Student: How does a binder grip a surface where hydrophobic side chains lie among glutamates, lysine and arginine? That is the problem at this site on a VapC family toxin, from a type II toxin-antitoxin system of an Alphaproteobacteria bacterium.

The target is: MKILFDSHALFWFLYGDRRFSKRARAVIEADETISVASAVSVWEFANKFRLGKWPEANHIANFFLETMAEQGMEVLPISAPHAQRAGLIEGAHRDPFDRMLAAQSQIEQMPLVTADPAFKAFGIRTIW

The starting minibinder, 63 residues long, is: MSIEEEIEDIALRVSDIRRNYKRILRIYSEDGSIFVEFEDKNGNRKTAFLPKKLKKEVLRLLQ

A model of the two together, with the target as the first chain:
């Protein structure tokens, strides 16, 4: 089973935040689970680090691919179909990073690992 | 080399630790995962998750 991380869940998972769900961690740690990180997440880390909004993201922002390889995670690029869906999704949600993750979750048929209940409005499966 | 030193060598395969650490503070297990707490070169405490593959290597040393 392939699962897609949202950006904050990925950060919390990698850096030992105790708020990360035990249920989600059990799913991720299962041998049959393939974890997927989106290119949109490195964009979010790098952008927020540069702006001083997320100084803790220094390492992941600068060494994303190395970190993903260490974790055995697949990296999902942003395709034109992903971008089209993200721009067009119905709903009030305004964050372009979250809209991209929802679009990729829909198109690739991967549940999204997220603590944010707002993602349920996109009609995608979530894990937490 | 002691078992503790071998485990620390495994932890240094995590690039955030290797690039940024001043010293490793502790390595601990929580809910089936292994975490490494370290002091970075700026004196800040950080924690890093030990990837599944490296966790398996640590567990083999403890057999």
């Amino acid at each position: 089973m392939k699962i897609l991380f949202d950006s904050h869940a990925l950060f919390w998972f990698l850096y030992g935040d105790r708020r990360f769900s035990k249920r989600a961690r059990a799913v991720i740690e299962a041998d049959e689970t393939i974890s997927v990180a989106s290119a949109v997440s490195v964009w979010e880390f790098a952008n927020k680090f540069r702006l001083g909004k997320w100084p803790e993201a220094n390492h992941i922002a600068n060494f994303f691919l190395e970190t993903m390889a260490e974790q055995g995670m697949e990296v999902l690029p942003i395709s034109a179909p992903h971008a089209q869906r993200a721009g067009l999704i119905e709903g009030a949600h305004r964050d372009p990073f979250d809209r991209m993750l929802a679009a990729q979750s829909q198109i690739e048929q991967m549940p999204l690992v997220t603590a944010d209940p707002a993602f349920k409005a996109f009609g995608i499966r979530t894990i937490w | 080399m002691s078992i503790e030193e071998e485990i620390e060598d495994i932890a240094l395969r995590v690039s955030d630790i290797r690039r940024n650490y001043k010293r490793i503070l502790r390595i601990y297990s929580e809910d089936g995962s292994i975490f490494v707490e370290f002091e970075d070169k700026n004196g800040n405490r950080k924690t890093a998750f030990l990837p599944k593959k490296l966790k398996k290597e640590v567990l083999r040393l403890l057999q």

Tutor: It has to cover nonpolar surface while giving nearby charged groups a partner or access to water. The structures and outcomes here are computed, not measured, so treat them as plausible estimates. Each variant is built on and compared with the reference, meaning the best design so far.

Student: What does the binder substitution F35H do?

Tutor: The modelled interaction gets weaker. Phe35, on the binder's second strand, rests against target Gly16 and Arg25, while the histidine variant cannot be placed reliably. A smaller, more polar ring probably covers that patch less well.

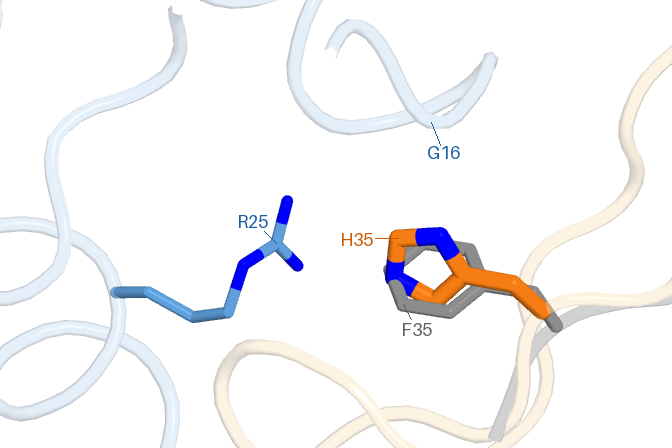
F35H is laid onto the reference pose, with the old side chain gray, the new one orange, and target Gly16 and Arg25 blue. The close-ups each come from a single predicted structure, whose polar contacts are dashed; the description keeps to bonds found in a majority of the models.

Student: And S33P, on the same strand?

Tutor: It weakens the modelled interaction, and the binding arrangement becomes uncertain. Binder Ser33 hydrogen-bonds to target Glu29. Proline has neither a hydroxyl nor a backbone NH, so it may both remove that bond and disturb the strand.

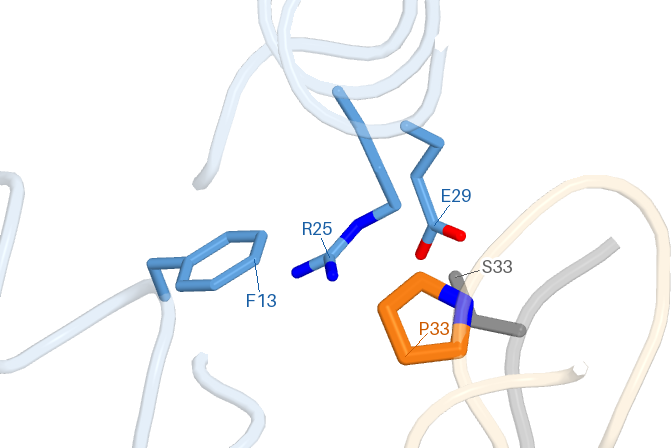
S33P is laid onto the reference pose beside target Phe13, Arg25 and Glu29.

Student: What about D16F, in the second helix?

Tutor: The modelled interaction gets much stronger, making this the reference. Binder Asp16 touches target His59 and forms a backbone hydrogen bond with it. Phenylalanine keeps both contacts and also reaches target Tyr15, so a ring seems to suit these aromatic neighbours. Meanwhile, binder Ser15 shifts a hydrogen bond from target Glu70 to Glu66.

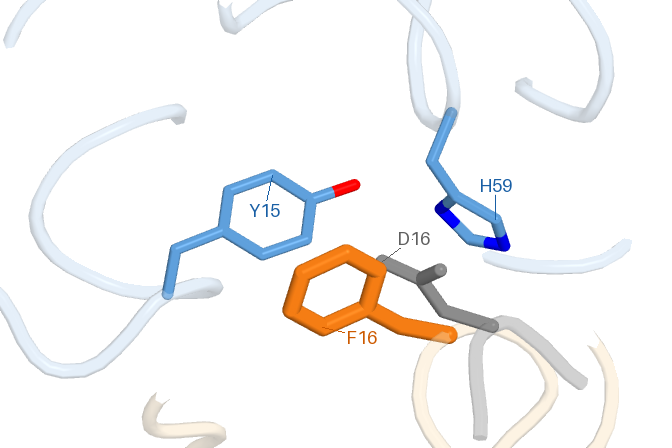
D16F is shown with target Tyr15 and His59.

Student: How does S15A fare next door?

Tutor: It gives a weaker modelled interaction. Alanine retains the backbone bond to target Glu70 but loses serine's hydrogen bonds to His59 and Glu66. The salt bridge from binder Arg18 to target Glu66 also goes, as do backbone bonds from binder Phe16 and Phe49. The hydroxyl may help seat this whole region.

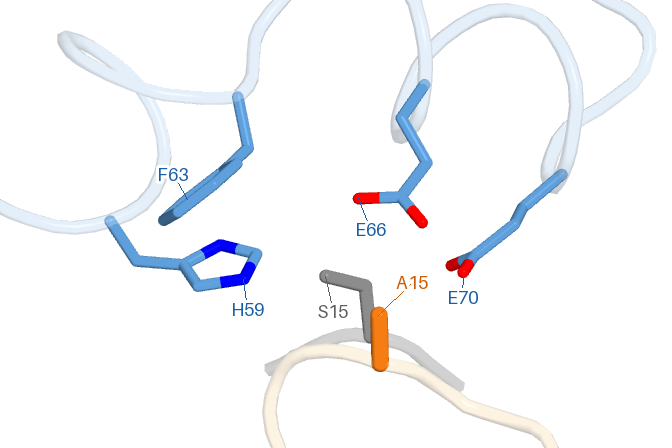
S15A is shown with target His59, Phe63, Glu66 and Glu70.

Student: And S15R?

Tutor: Again the modelled interaction weakens. Arginine lies against target His59, Phe63 and Glu66 without replacing serine's side-chain hydrogen bonds, and binder Arg18 and Arg19 lose their salt bridges to target Glu66. Despite the acidic surroundings, a small hydroxyl appears to fit better than a long cation.

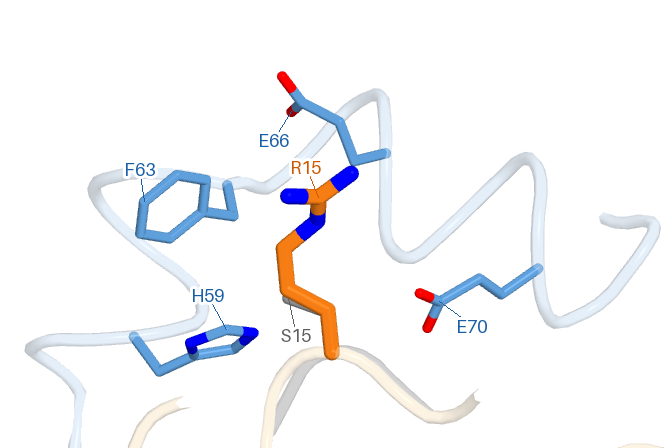
S15R appears beside target His59, Phe63, Glu66 and Glu70.

Student: What happens with F35I?

Tutor: The modelled interaction becomes far weaker, with no dependable placement of the binder. Since neither isoleucine nor histidine replaces phenylalanine, the target patch at Gly16 and Arg25 probably favors a face that is both flat and nonpolar.

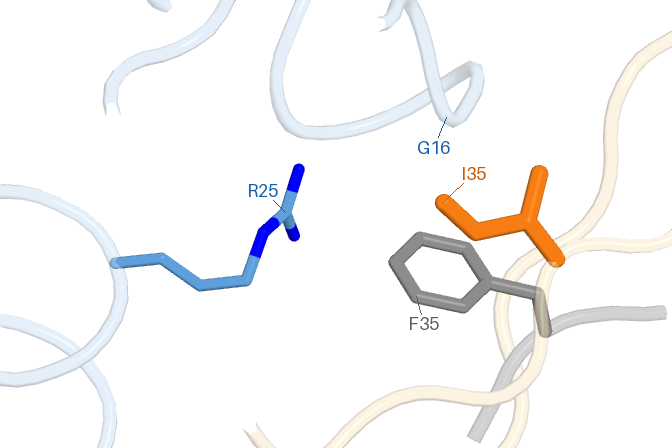
F35I is laid onto the reference pose near target Gly16 and Arg25.

Student: What about V14L, in the loop before the second helix?

Tutor: A much stronger modelled interaction makes this the reference. Valine grazes target Glu70, and leucine grazes both Glu70 and Gln71, which hardly explains so large a gain. The effect may be indirect: binder Ser15 switches its hydrogen bond back to target Glu70, and binder Phe49 regains packing against target Leu14.

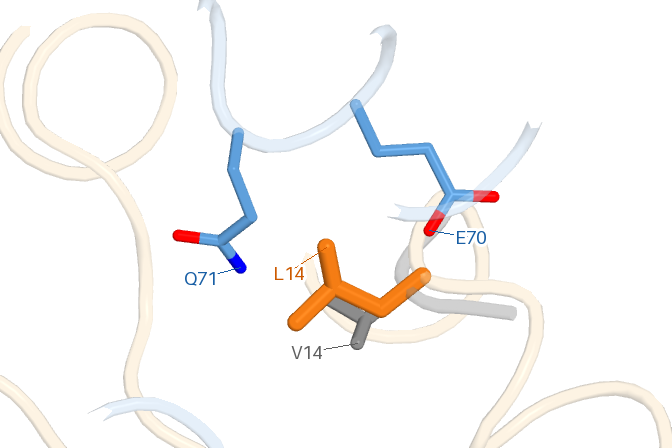
V14L is shown with target Glu70 and Gln71.

Student: And R19Q, within that helix?

Tutor: The modelled interaction gets weaker. Binder Arg19 leans on target Phe63 and forms a salt bridge with Glu66. Glutamine keeps only the packing, though one variant cannot establish the missing bridge as the cause.

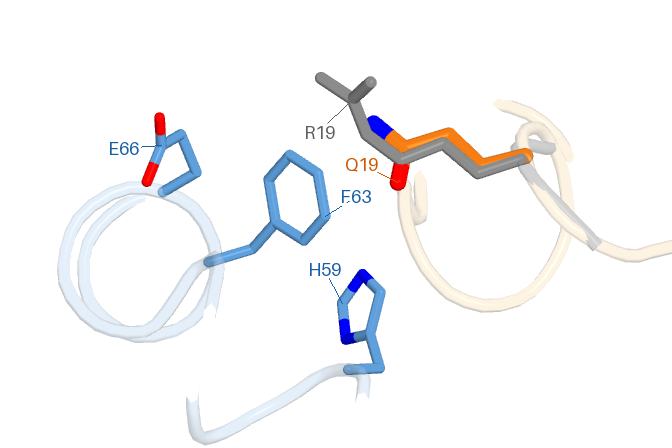
R19Q is shown with target His59, Phe63 and Glu66.

Student: How does E30D/P51S fare?

Tutor: Together they weaken the modelled interaction. On the binder's first strand, position 30 trades a salt bridge with target Arg18 for one with Lys22. In a binder loop, Ser51 keeps proline's contact with target Gln71 and adds a hydrogen bond to the Glu70 backbone. Binder Asp31 stops packing against target Lys22. Neither substitution can be blamed individually.

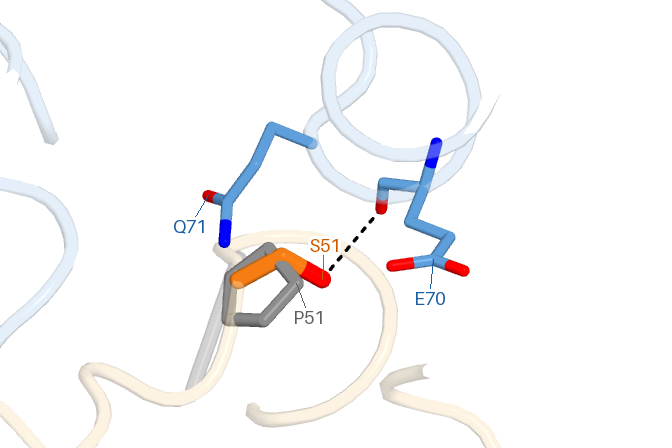
P51S is shown with target Glu70 and Gln71.

Student: What does T47D/F49R do on the third strand?

Tutor: The modelled interaction strengthens, and both substitutions enter the reference. Like phenylalanine, binder Arg49 contacts target Phe13 and Leu14 and bonds backbone to backbone with the latter. It adds a salt bridge to target Glu29 and hydrogen bonds to Gln71, despite the nearby positive charge of Arg25. Elsewhere, binder Asp31 and Ser33 gain contacts with target Arg25, while binder Glu30, Asp31 and Lys55 lose salt bridges.

Binder position 47 only skims the target before and after. Arginine's nonpolar stem and charged tip seem well suited to this mixed surface, but its contribution is not isolated.

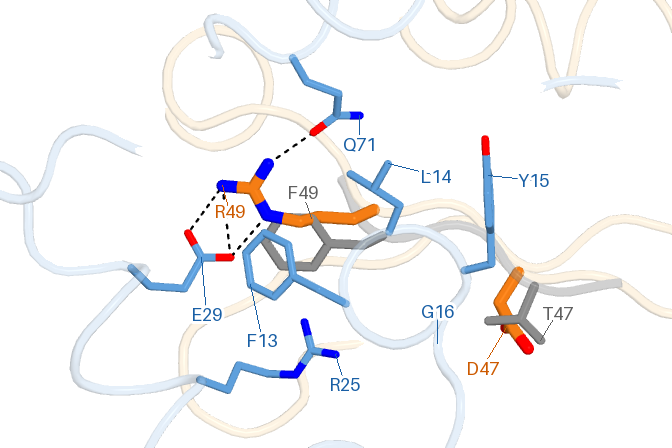
T47D/F49R is shown with target Phe13, Leu14, Tyr15, Gly16, Arg25, Glu29 and Gln71.

Student: What about R13F, in the first helix?

Tutor: It leaves the modelled interaction much weaker and the binder's placement unresolved. Binder Arg13 only brushes target Glu70, so its contacts do not explain the loss.

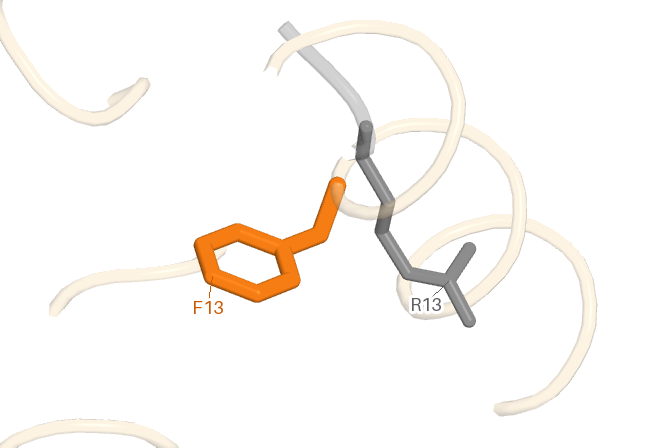
R13F is shown with no target residue close enough to draw.

Student: And F16M/K52T?

Tutor: This variant has a weaker modelled interaction. Methionine preserves phenylalanine's contacts with target Tyr15 and His59. Lys52, in the binder's third helix, hydrogen-bonds to the target backbone at Ile28, Ala30 and Thr33 and lies against Glu29, whereas threonine makes no lasting contact. Losing lysine's reach is a plausible cause, although methionine may contribute.

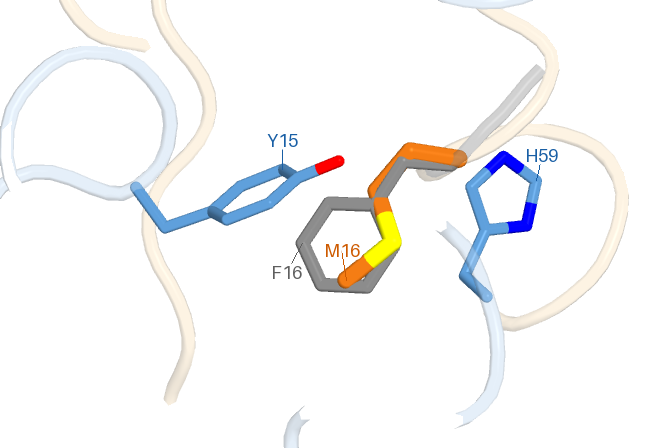
F16M is shown with target Tyr15 and His59.

Student: What happens with R19H?

Tutor: The modelled interaction is about unchanged, so the reference stays. Histidine gives up the bridge to target Glu66, keeps touching Phe63 and adds contact with His59.

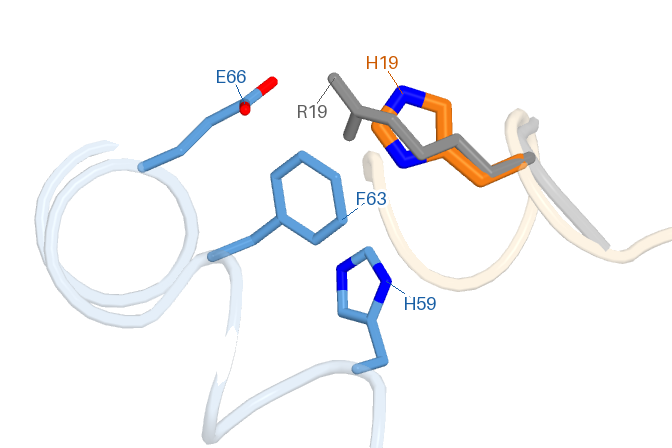
R19H is shown with target His59, Phe63 and Glu66.

Student: And R49E?

Tutor: The modelled interaction weakens sharply, and no trustworthy arrangement emerges. Binder Arg49 pairs with target Glu29, so reversing its charge probably turns attraction into repulsion.

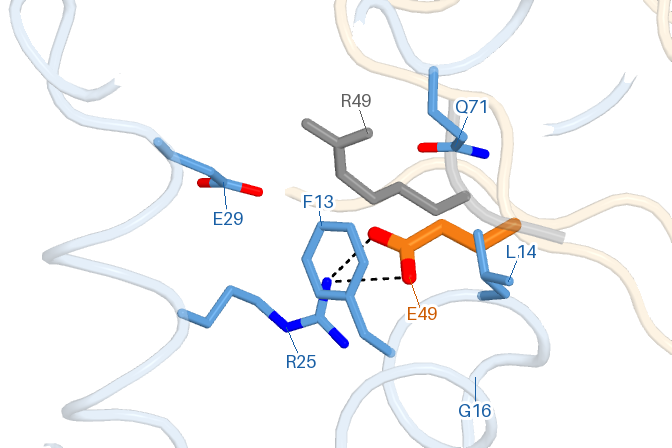
R49E is laid onto the reference pose beside target Phe13, Leu14, Gly16, Arg25, Glu29 and Gln71.

Student: How does D47M/K56Q fare?

Tutor: The modelled interaction holds roughly steady, and neither substitution is kept. Binder Met47 settles against target Gly16, which aspartate only skims. In the third helix, binder Gln56 loses lysine's faint contact with target Asp31. The effects could be small or could cancel.

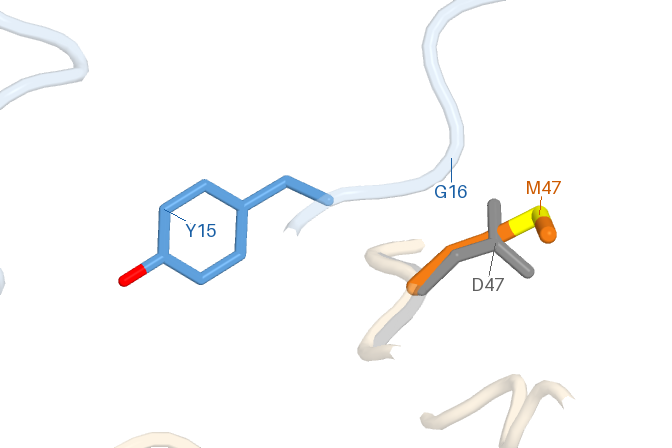
D47M is shown with target Tyr15 and Gly16.

Student: What about R19D?

Tutor: There is little change in the modelled interaction, and the reference keeps arginine. Aspartate loses the contacts with target Phe63 and Glu66 and merely brushes His59. The bridge thus seems dispensable in this reference, and the contacts leave glutamine's earlier setback unexplained.

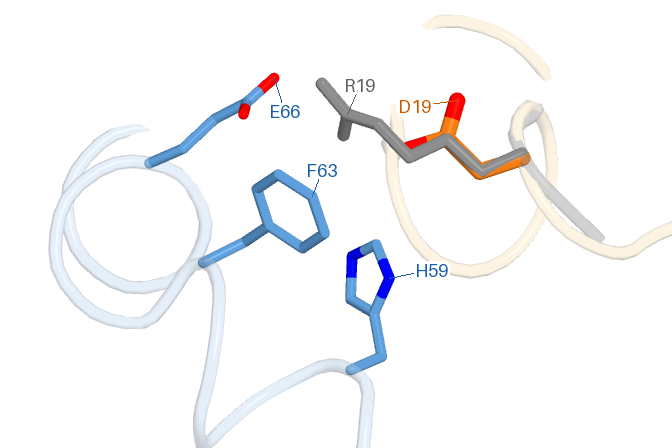
R19D is shown with target His59, Phe63 and Glu66.

Student: And L14V/F16D?

Tutor: Restoring these starting residues weakens the modelled interaction. Binder position 14 loses its light touch on target Gln71, and position 16 loses target Tyr15 while retaining His59. That agrees with the earlier single substitutions.

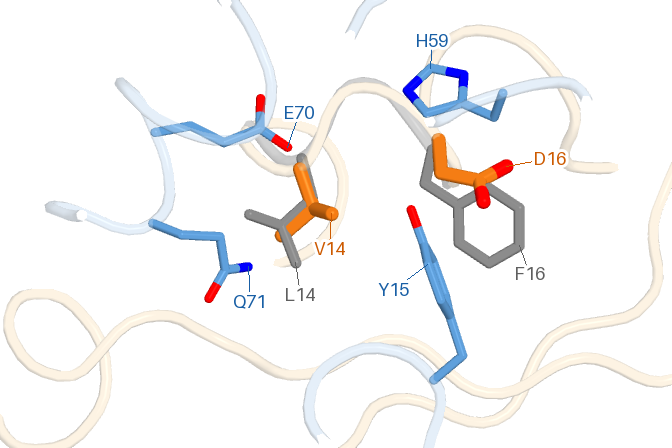
L14V/F16D is shown with target Tyr15, His59, Glu70 and Gln71.

Student: Where does that leave the design?

Tutor: The best overall carries V14L/D16F/T47D/F49R, with a confidently predicted interface and a much stronger modelled interaction than the start.

Its sequence is: MSIEEEIEDIALRLSFIRRNYKRILRIYSEDGSIFVEFEDKNGNRKDARLPKKLKKEVLRLLQ

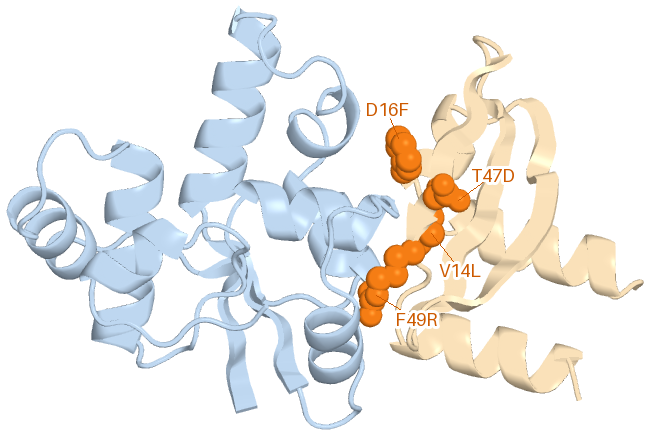
The final complex shows the target pale blue, the binder pale orange, and side chains that differ from the start as orange spheres.

Student: What does this target want from a binder?

Tutor: The predictions favor phenylalanine at binder position 16, against target Tyr15 and His59, and at 35, against target Gly16 and Arg25. For polar contacts, they favor a small hydroxyl at binder position 15 for target His59 and Glu70, arginine at 49 for target Glu29 and Gln71, and probably lysine at 52 to reach the target backbone. Binder Ser33, Leu14 and Arg13 are also worth keeping, though the latter two make little contact, while position 19 tolerates some variety.

On the binder, the predictions argue against alanine or arginine at 15, proline at 33, histidine or isoleucine at 35, phenylalanine at 13 and a negative charge at 49.